# Side chains at the interface of a minibinder and TusD

The target is the sulfurtransferase TusD from Buchnera aphidicola subsp. Schizaphis graminum.

Target sequence: MNYTVLVTGSAYGTQNASTAFLFCQSLIKMSHILNSVFFYCDGVLNANNFNKPSVDEFDLLSAWKQLNEKNKVKLYVCVSAASRRGVIEDEKISNTKIKNGNFASFFQSSGLLELAYSIKISDRIIQF

Starting binder: SNVGGKFGFTDEDFGPNPEKGAERTVKEISEAPKENKPYLDEMASIEYDVNAVGQEQVMDLIMQFAGTDDPAERKRLVQQAREIGEWYLNQ

Folding the sequences together gives this model.
Amino acid sequence: MNYTVLVTGSAYGTQNASTAFLFCQSLIKMSHILNSVFFYCDGVLNANNFNKPSVDEFDLLSAWKQLNEKNKVKLYVCVSAASRRGVIEDEKISNTKIKNGNFASFFQSSGLLELAYSIKISDRIIQF
Amino acid sequence: SNVGGKFGFTDEDFGPNPEKGAERTVKEISEAPKENKPYLDEMASIEYDVNAVGQEQVMDLIMQFAGTDDPAERKRLVQQAREIGEWYLNQ
Repeated sequence: MNYTVLVTGSAYGTQNASTAFLFCQSLIKMSHILNSVFFYCDGVLNANNFNKPSVDEFDLLSAWKQLNEKNKVKLYVCVSAASRRGVIEDEKISNTKIKNGNFASFFQSSGLLELAYSIKISDRIIQF
Repeated sequence: SNVGGKFGFTDEDFGPNPEKGAERTVKEISEAPKENKPYLDEMASIEYDVNAVGQEQVMDLIMQFAGTDDPAERKRLVQQAREIGEWYLNQ
């Protein structure tokens, strides 16, 4: 089956995002298709490249990176929700990218159009 | 989320072995009826030529839709999203 997963919980301080990752991992293992993971509300904090887990915490940033790079899953982040929470893309000035953002490169800025398309091609929509 | 009327999944939903809990949950969701899909497809097909505020309003409605199993609430949320799209198209 085709899935879209919505993540509204922050990377740390709750288990919503790590639980979402386990679900994503399991549905792929069970031969389902994960079309995208969409991060909204506090979920956009997962894309902060400066996140540093405690010794006893799951390295969620690396987990999302593997999902994107190994499994080719699109990781969409609502750009306005991210900006309001201080998760900012690098600036682009005259075709030059200034490395001054904290938005991890394996996530992608997105909005309603990306979400609507992912929903349309999916059989299931699950929120964490 | 949309299975069994739950709003948002947590580690408690997955039990003492989270990996096996995740596998069980995937099976339950994949075997459930697609009761939400017709309304989600309708919501996704609405033309959303809206500004940033309108986009956030629709995304908030989609998140509320994904978090309910009440048929009346689902219908209300789709109608609200349609009204937002129509409002901006008619400006």

All structures and effects on binding here come from a model's assessment of the interface, so they are computed rather than measured.

## The binder's third and first helices

Binder E56, in helix 3, forms a salt bridge with target R84 and a hydrogen bond with S80. What does E56Y do?

Prediction: Computed binding goes down, so the starting binder remains the parent sequence, the best so far and the basis for each variant. Tyrosine keeps the S80 bond and lies against target Y40 and L112, but the binder shifts. The lost charge pair may matter more than the added packing.

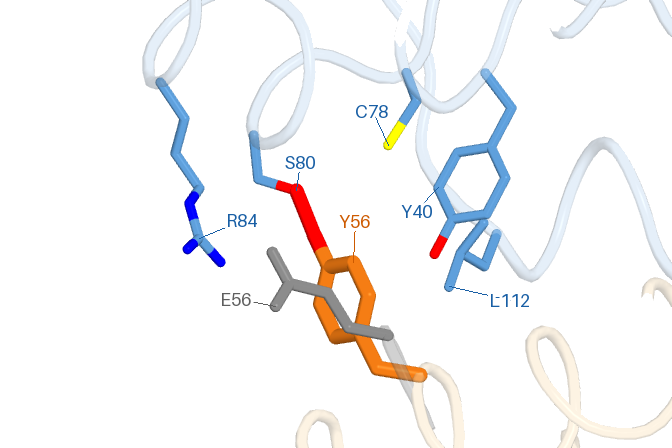
E56Y near target Y40, S80, R84 and L112, with the old side chain gray, the new one orange and target residues blue. Each close-up shows one of several predicted models, with close polar atoms joined by dashes; a bond that most other predictions lack is treated as absent in the text.

Binder V26, in helix 1, nestles among target F23, S26, L27 and M30. How does V26A fare?

Prediction: It underperforms in silico by a wide margin and is dropped. Alanine reaches only F23 and S26, suggesting that valine's branches are needed to fill this largely nonpolar patch.

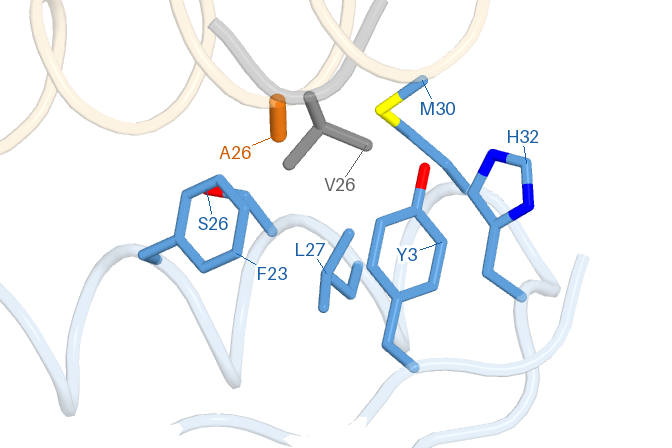
V26A beside target F23, S26, L27 and M30.

## The binder's N-terminal loop and helical contacts

Binder D11, in the loop before helix 1, rests against target Q15. What follows from D11E?

Prediction: Computed binding holds level, and the parent sequence stays. Glutamate finds no lasting partner, so the Q15 contact probably contributes little.

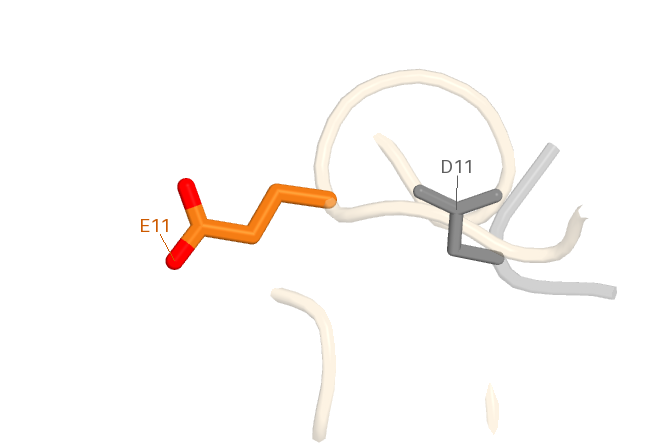
D11E, with the old binder overlaid on the new pose and no target residue near enough to draw.

Binder F9 lies against target I126 and F128, D11 meets Q15, and D60 in helix 3 hydrogen-bonds to target Y40. What happens with F9L, D11A and D60S together?

Prediction: The predicted effect is neutral, and none is kept. L9 retains the old partners, adding target F23 and a backbone bond with Q127. A11 still meets Q15, while S60 only grazes Y40. Gains and losses may be small, or may cancel.

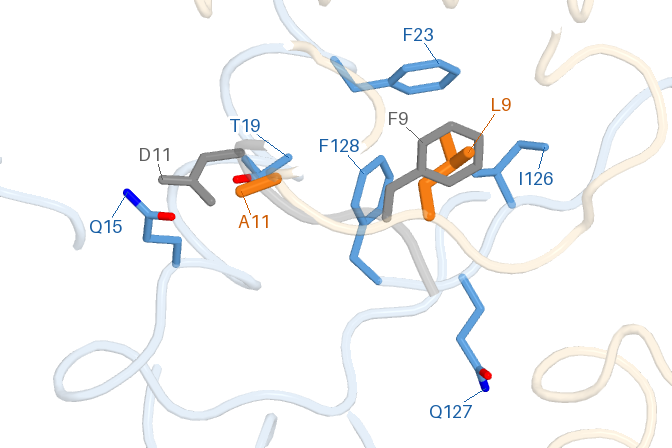
F9L and D11A with target Q15, F23, I126, Q127 and F128.

Binder A22 in helix 1 touches target L22, S45 in helix 2 has no regular partner, and G67 in helix 3 skims target Q127. What about A22L, S45Q and G67L?

Prediction: Computed binding goes down sharply, and the variant is discarded. The binder cannot be placed reliably, so contacts offer no explanation. Crowding by either leucine is one possibility.

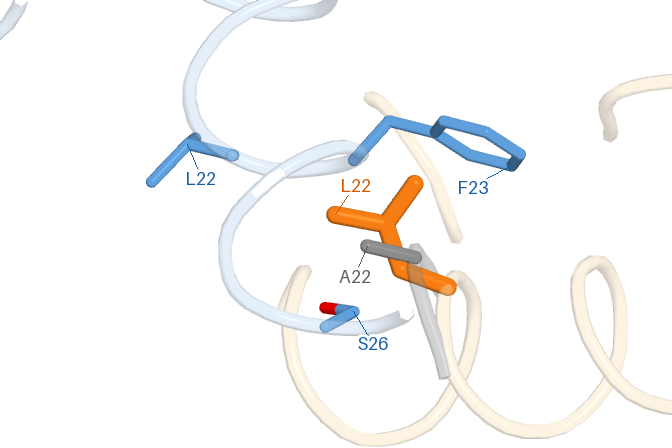
A22L beside target L22, F23 and S26.

Binder N2 has no stable contact, D60 bonds to target Y40, and M63 in helix 3 sits against target L6, F38 and Y40. How do N2L, D60F and M63Y perform?

Prediction: The predicted effect is strongly negative, and the parent sequence stands. L2 remains unengaged, F60 loses the hydrogen bond, and Y63 meets target T8 and Q127 instead. The aromatic rings may fit poorly here, though no single change can be blamed.

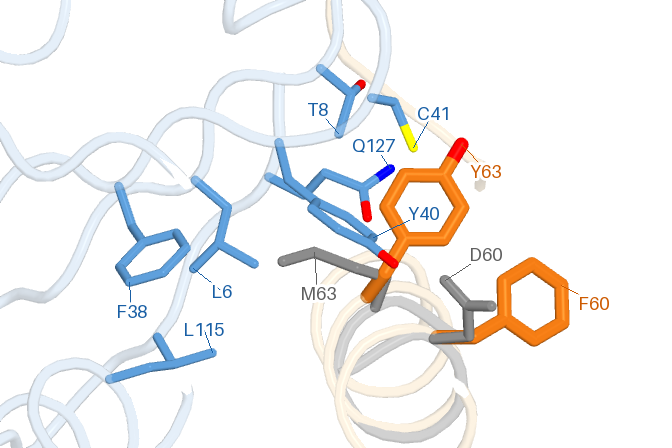
M63Y and D60F near target L6, T8, F38, Y40 and Q127.

Binder D11 still leans on target Q15. What does D11A do alone?

Prediction: Computed binding is about the same, so aspartate stays. Alanine keeps Q15, and its backbone bonds to target N16. The negative charge appears dispensable.

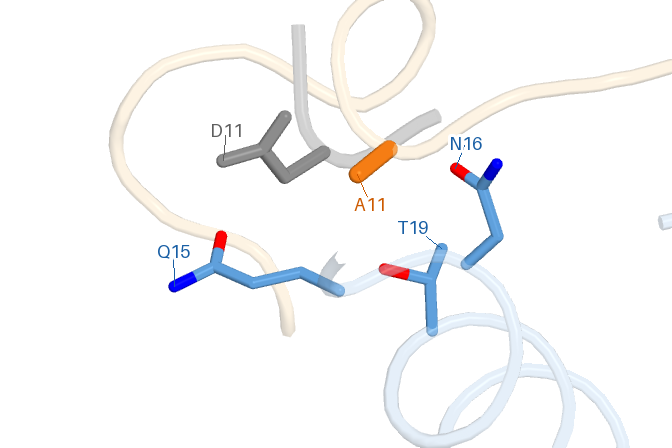
D11A with target Q15, N16 and T19.

And what of F9L alone, where the binder's ring covers target I126 and F128?

Prediction: It ties with the parent sequence in silico and is not adopted. Leucine covers the same residues and pairs its backbone with target Q127. A nonpolar side chain seems sufficient without the ring.

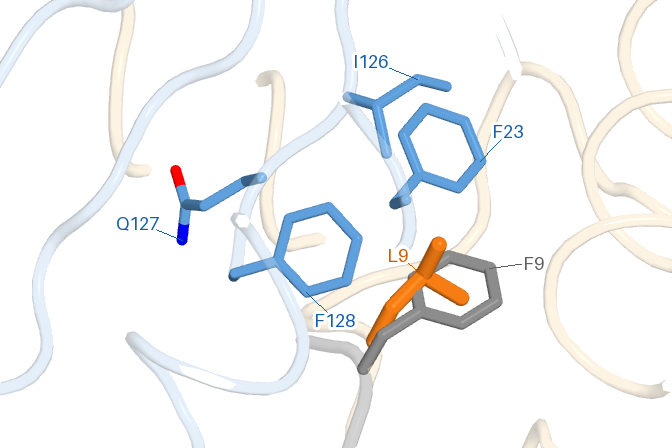
F9L with target F23, I126, Q127 and F128.

## The binder's second helix and other contacts

Binder S1 brushes target Q127, E23 pairs with K29 and touches M30, and A44 in helix 2 fits against target I119 and K120. What comes of S1Q, E23Q and A44M?

Prediction: The variant underperforms in silico and is set aside. Q1 grazes target R124, Q23 keeps M30 without the salt bridge, and M44 meets target A116 and I119. Either the lost charge or the added bulk could be responsible.

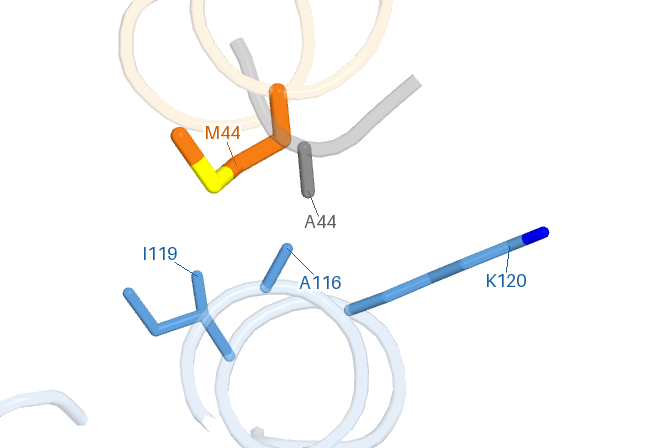
A44M against target A116, I119 and K120.

Binder E47, also in helix 2, makes no persistent contact with the target. What does E47M do?

Prediction: Computed binding goes up greatly, and this variant becomes the parent sequence. Methionine settles onto target L112 and A116, while binder Y48 and V58 let go of L112. A flexible nonpolar chain probably suits this hydrophobic surface better than a carboxylate, which is costly to take out of water.

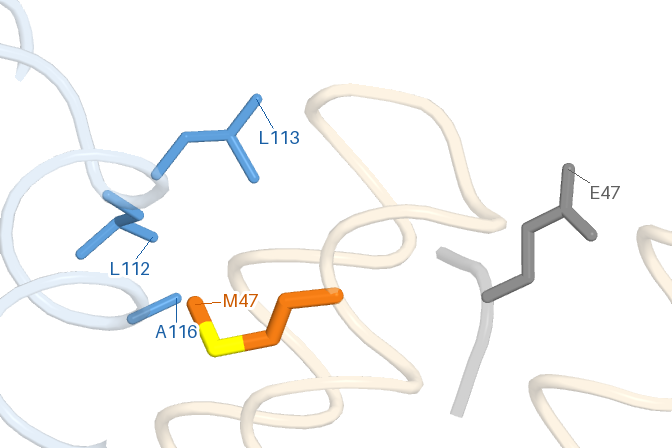
E47M near target L112, L113 and A116, with the old binder overlaid on the new pose.

Binder F9 now engages target I126, Q127 and F128, D41 in helix 2 skims I119 and K120, and E56 pairs with target R84. How do F9W, D41Q and E56T fare?

Prediction: The predicted effect is heavily negative, and none carries forward. No trustworthy arrangement emerges from which to read contacts. Tryptophan's size and the removal of acidic groups are possible causes.

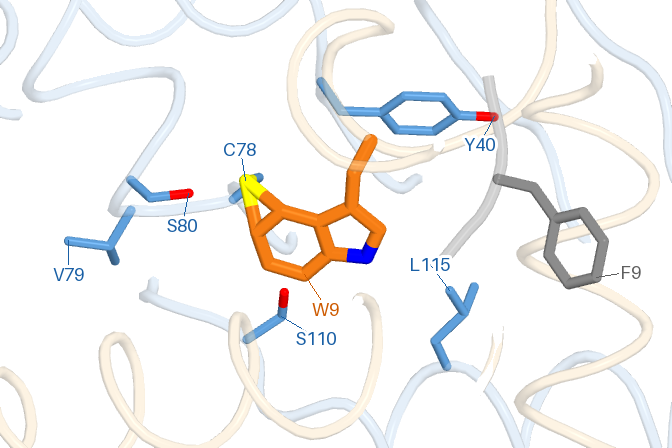
F9W near target Y40, C78, S80 and L115, with the old binder overlaid on the new pose.

## The binder's first helix and the loop before it

In this parent sequence, binder E23 only brushes target S26, K29 and M30. What happens with E23D?

Prediction: Computed binding hardly moves, and glutamate stays. Aspartate bonds to S26, forms a salt bridge with K29 and touches M30. These contacts bring no clear gain, perhaps because water competes for the polar groups.

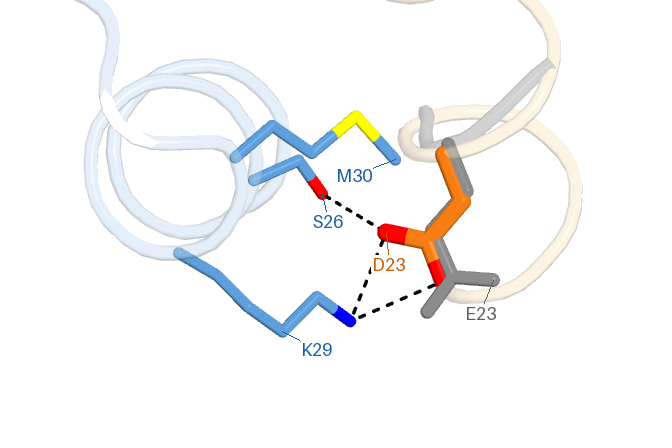
E23D with target S26, K29 and M30.

Binder T10 grazes target N16 and T19. In helix 1, T25 touches target F23, and I29 sits among target Y3, F23, R124 and I126. What do T10Q, T25F and I29R do?

Prediction: The variant badly underperforms in silico and is dropped. The binder docks differently, with Q10 unengaged, F25 on target I119 and R29 on target I125. Extra bulk and charge plausibly disrupt the cluster around F23, but their effects cannot be separated.

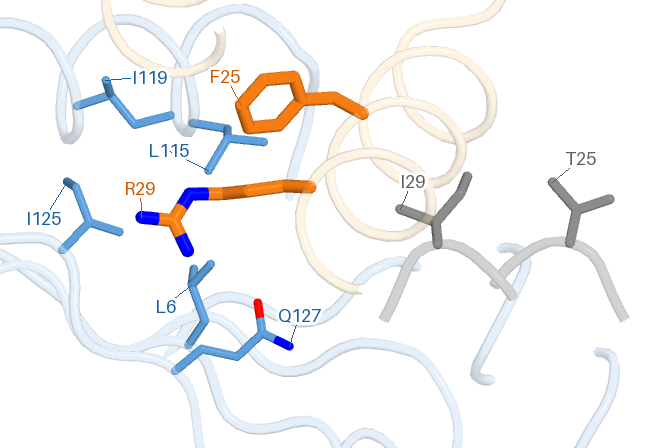
I29R and T25F near target L115, I119 and I125, with the old binder overlaid on the new pose.

Binder D11 remains against target Q15. How does D11P compare?

Prediction: The predicted effect is slightly positive, and proline enters the parent sequence. It touches both Q15 and N16 of the target, and its ring may steady the loop a little.

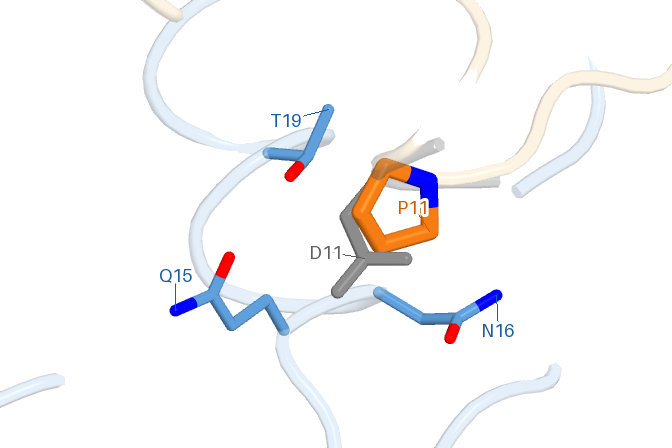
D11P with target Q15, N16 and T19.

With binder P11 resting on target Q15 and N16, what does P11A do?

Prediction: Computed binding is essentially unchanged, and proline is retained. Alanine touches Q15 and bonds to N16 through its backbone, so any benefit from proline's rigidity seems marginal.

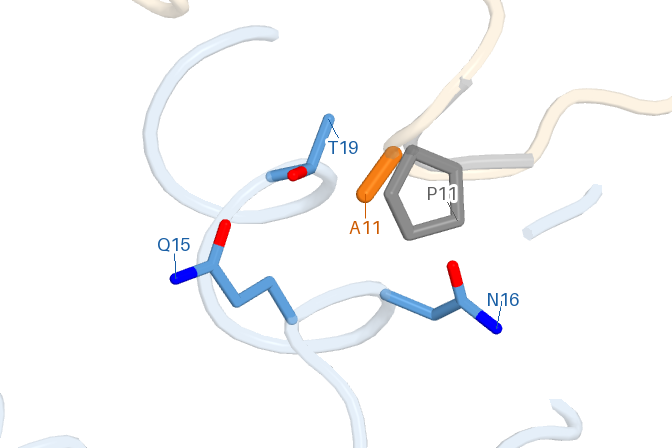
P11A with target Q15, N16 and T19.

## Around the target's C-terminal strand

Binder F9 lies along target I126 to F128, loop residue K34 forms a salt bridge with target D123, and A66 in helix 3 touches target Q127. What results from F9L, K34N and A66M?

Prediction: The variant outperforms the parent sequence in silico and replaces it. L9 adds target F23, N34 hydrogen-bonds to R124 and the D123 backbone, and M66 spans I125, I126 and Q127. Since F9L alone is neutral in the starting binder, the gain may come from N34's polar bonds, M66's longer reach or the combination.

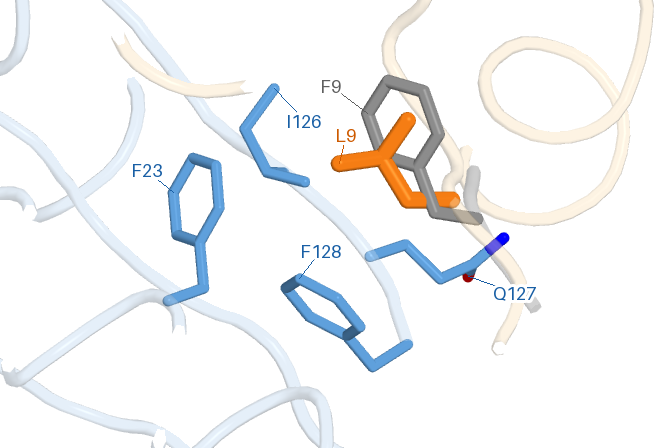
F9L beside target F23, I126, Q127 and F128.

Binder A32 bonds through its loop backbone to target R124, S45 now bonds to K120, and M63 contacts target T8, Y40, C41 and Q127. What about A32Y, S45E and M63T?

Prediction: The predicted effect is neutral, and the parent sequence stays. Y32 keeps the backbone bond and E45 forms a salt bridge with K120. T63 rests only on Y40, retaining a backbone bond to Q127. The charge pair might offset the reduced packing.

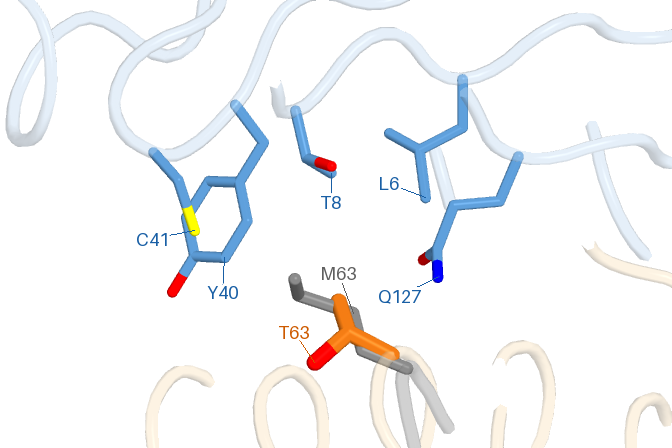
M63T with target T8, Y40, C41 and Q127.

## The whole interface

The best design carries F9L, D11P, K34N, E47M and A66M. It far outperforms the starting binder in silico, and its interface is predicted with confidence.

Final binder: SNVGGKFGLTPEDFGPNPEKGAERTVKEISEAPNENKPYLDEMASIMYDVNAVGQEQVMDLIMQFMGTDDPAERKRLVQQAREIGEWYLNQ

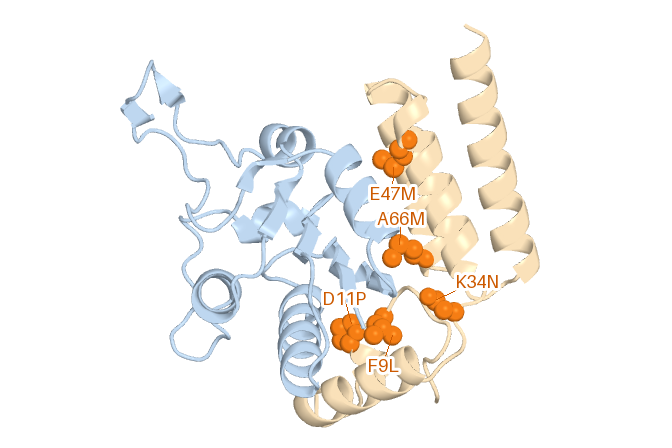
The final complex, with the target pale blue, the binder pale orange and side chains that differ from the start as orange spheres.

The predictions favor well-fitted nonpolar side chains on the target's helices. The clearest cases are binder M47 against target L112 and A116, and binder V26 in the patch around target F23, L27 and M30. Binder I29 adjoins that patch, though its contribution is never isolated.

Along the target's C-terminal strand, the favored binder offers backbone hydrogen bonds and leucine or phenylalanine at position 9. Its polar N34 and long, nonpolar M66 are supported only as part of a group. Elsewhere on the binder, glutamate is preferred at 56, opposite target R84, while position 23 accepts either acid and position 11 tolerates varied side chains.

The predictions argue against shrinking binder V26 or trading E56 for tyrosine. Less specifically, they disfavor combinations that put large residues at binder positions 22, 25, 44 or 67, tryptophan at 9, aromatic rings at 60 and 63, or arginine at 29.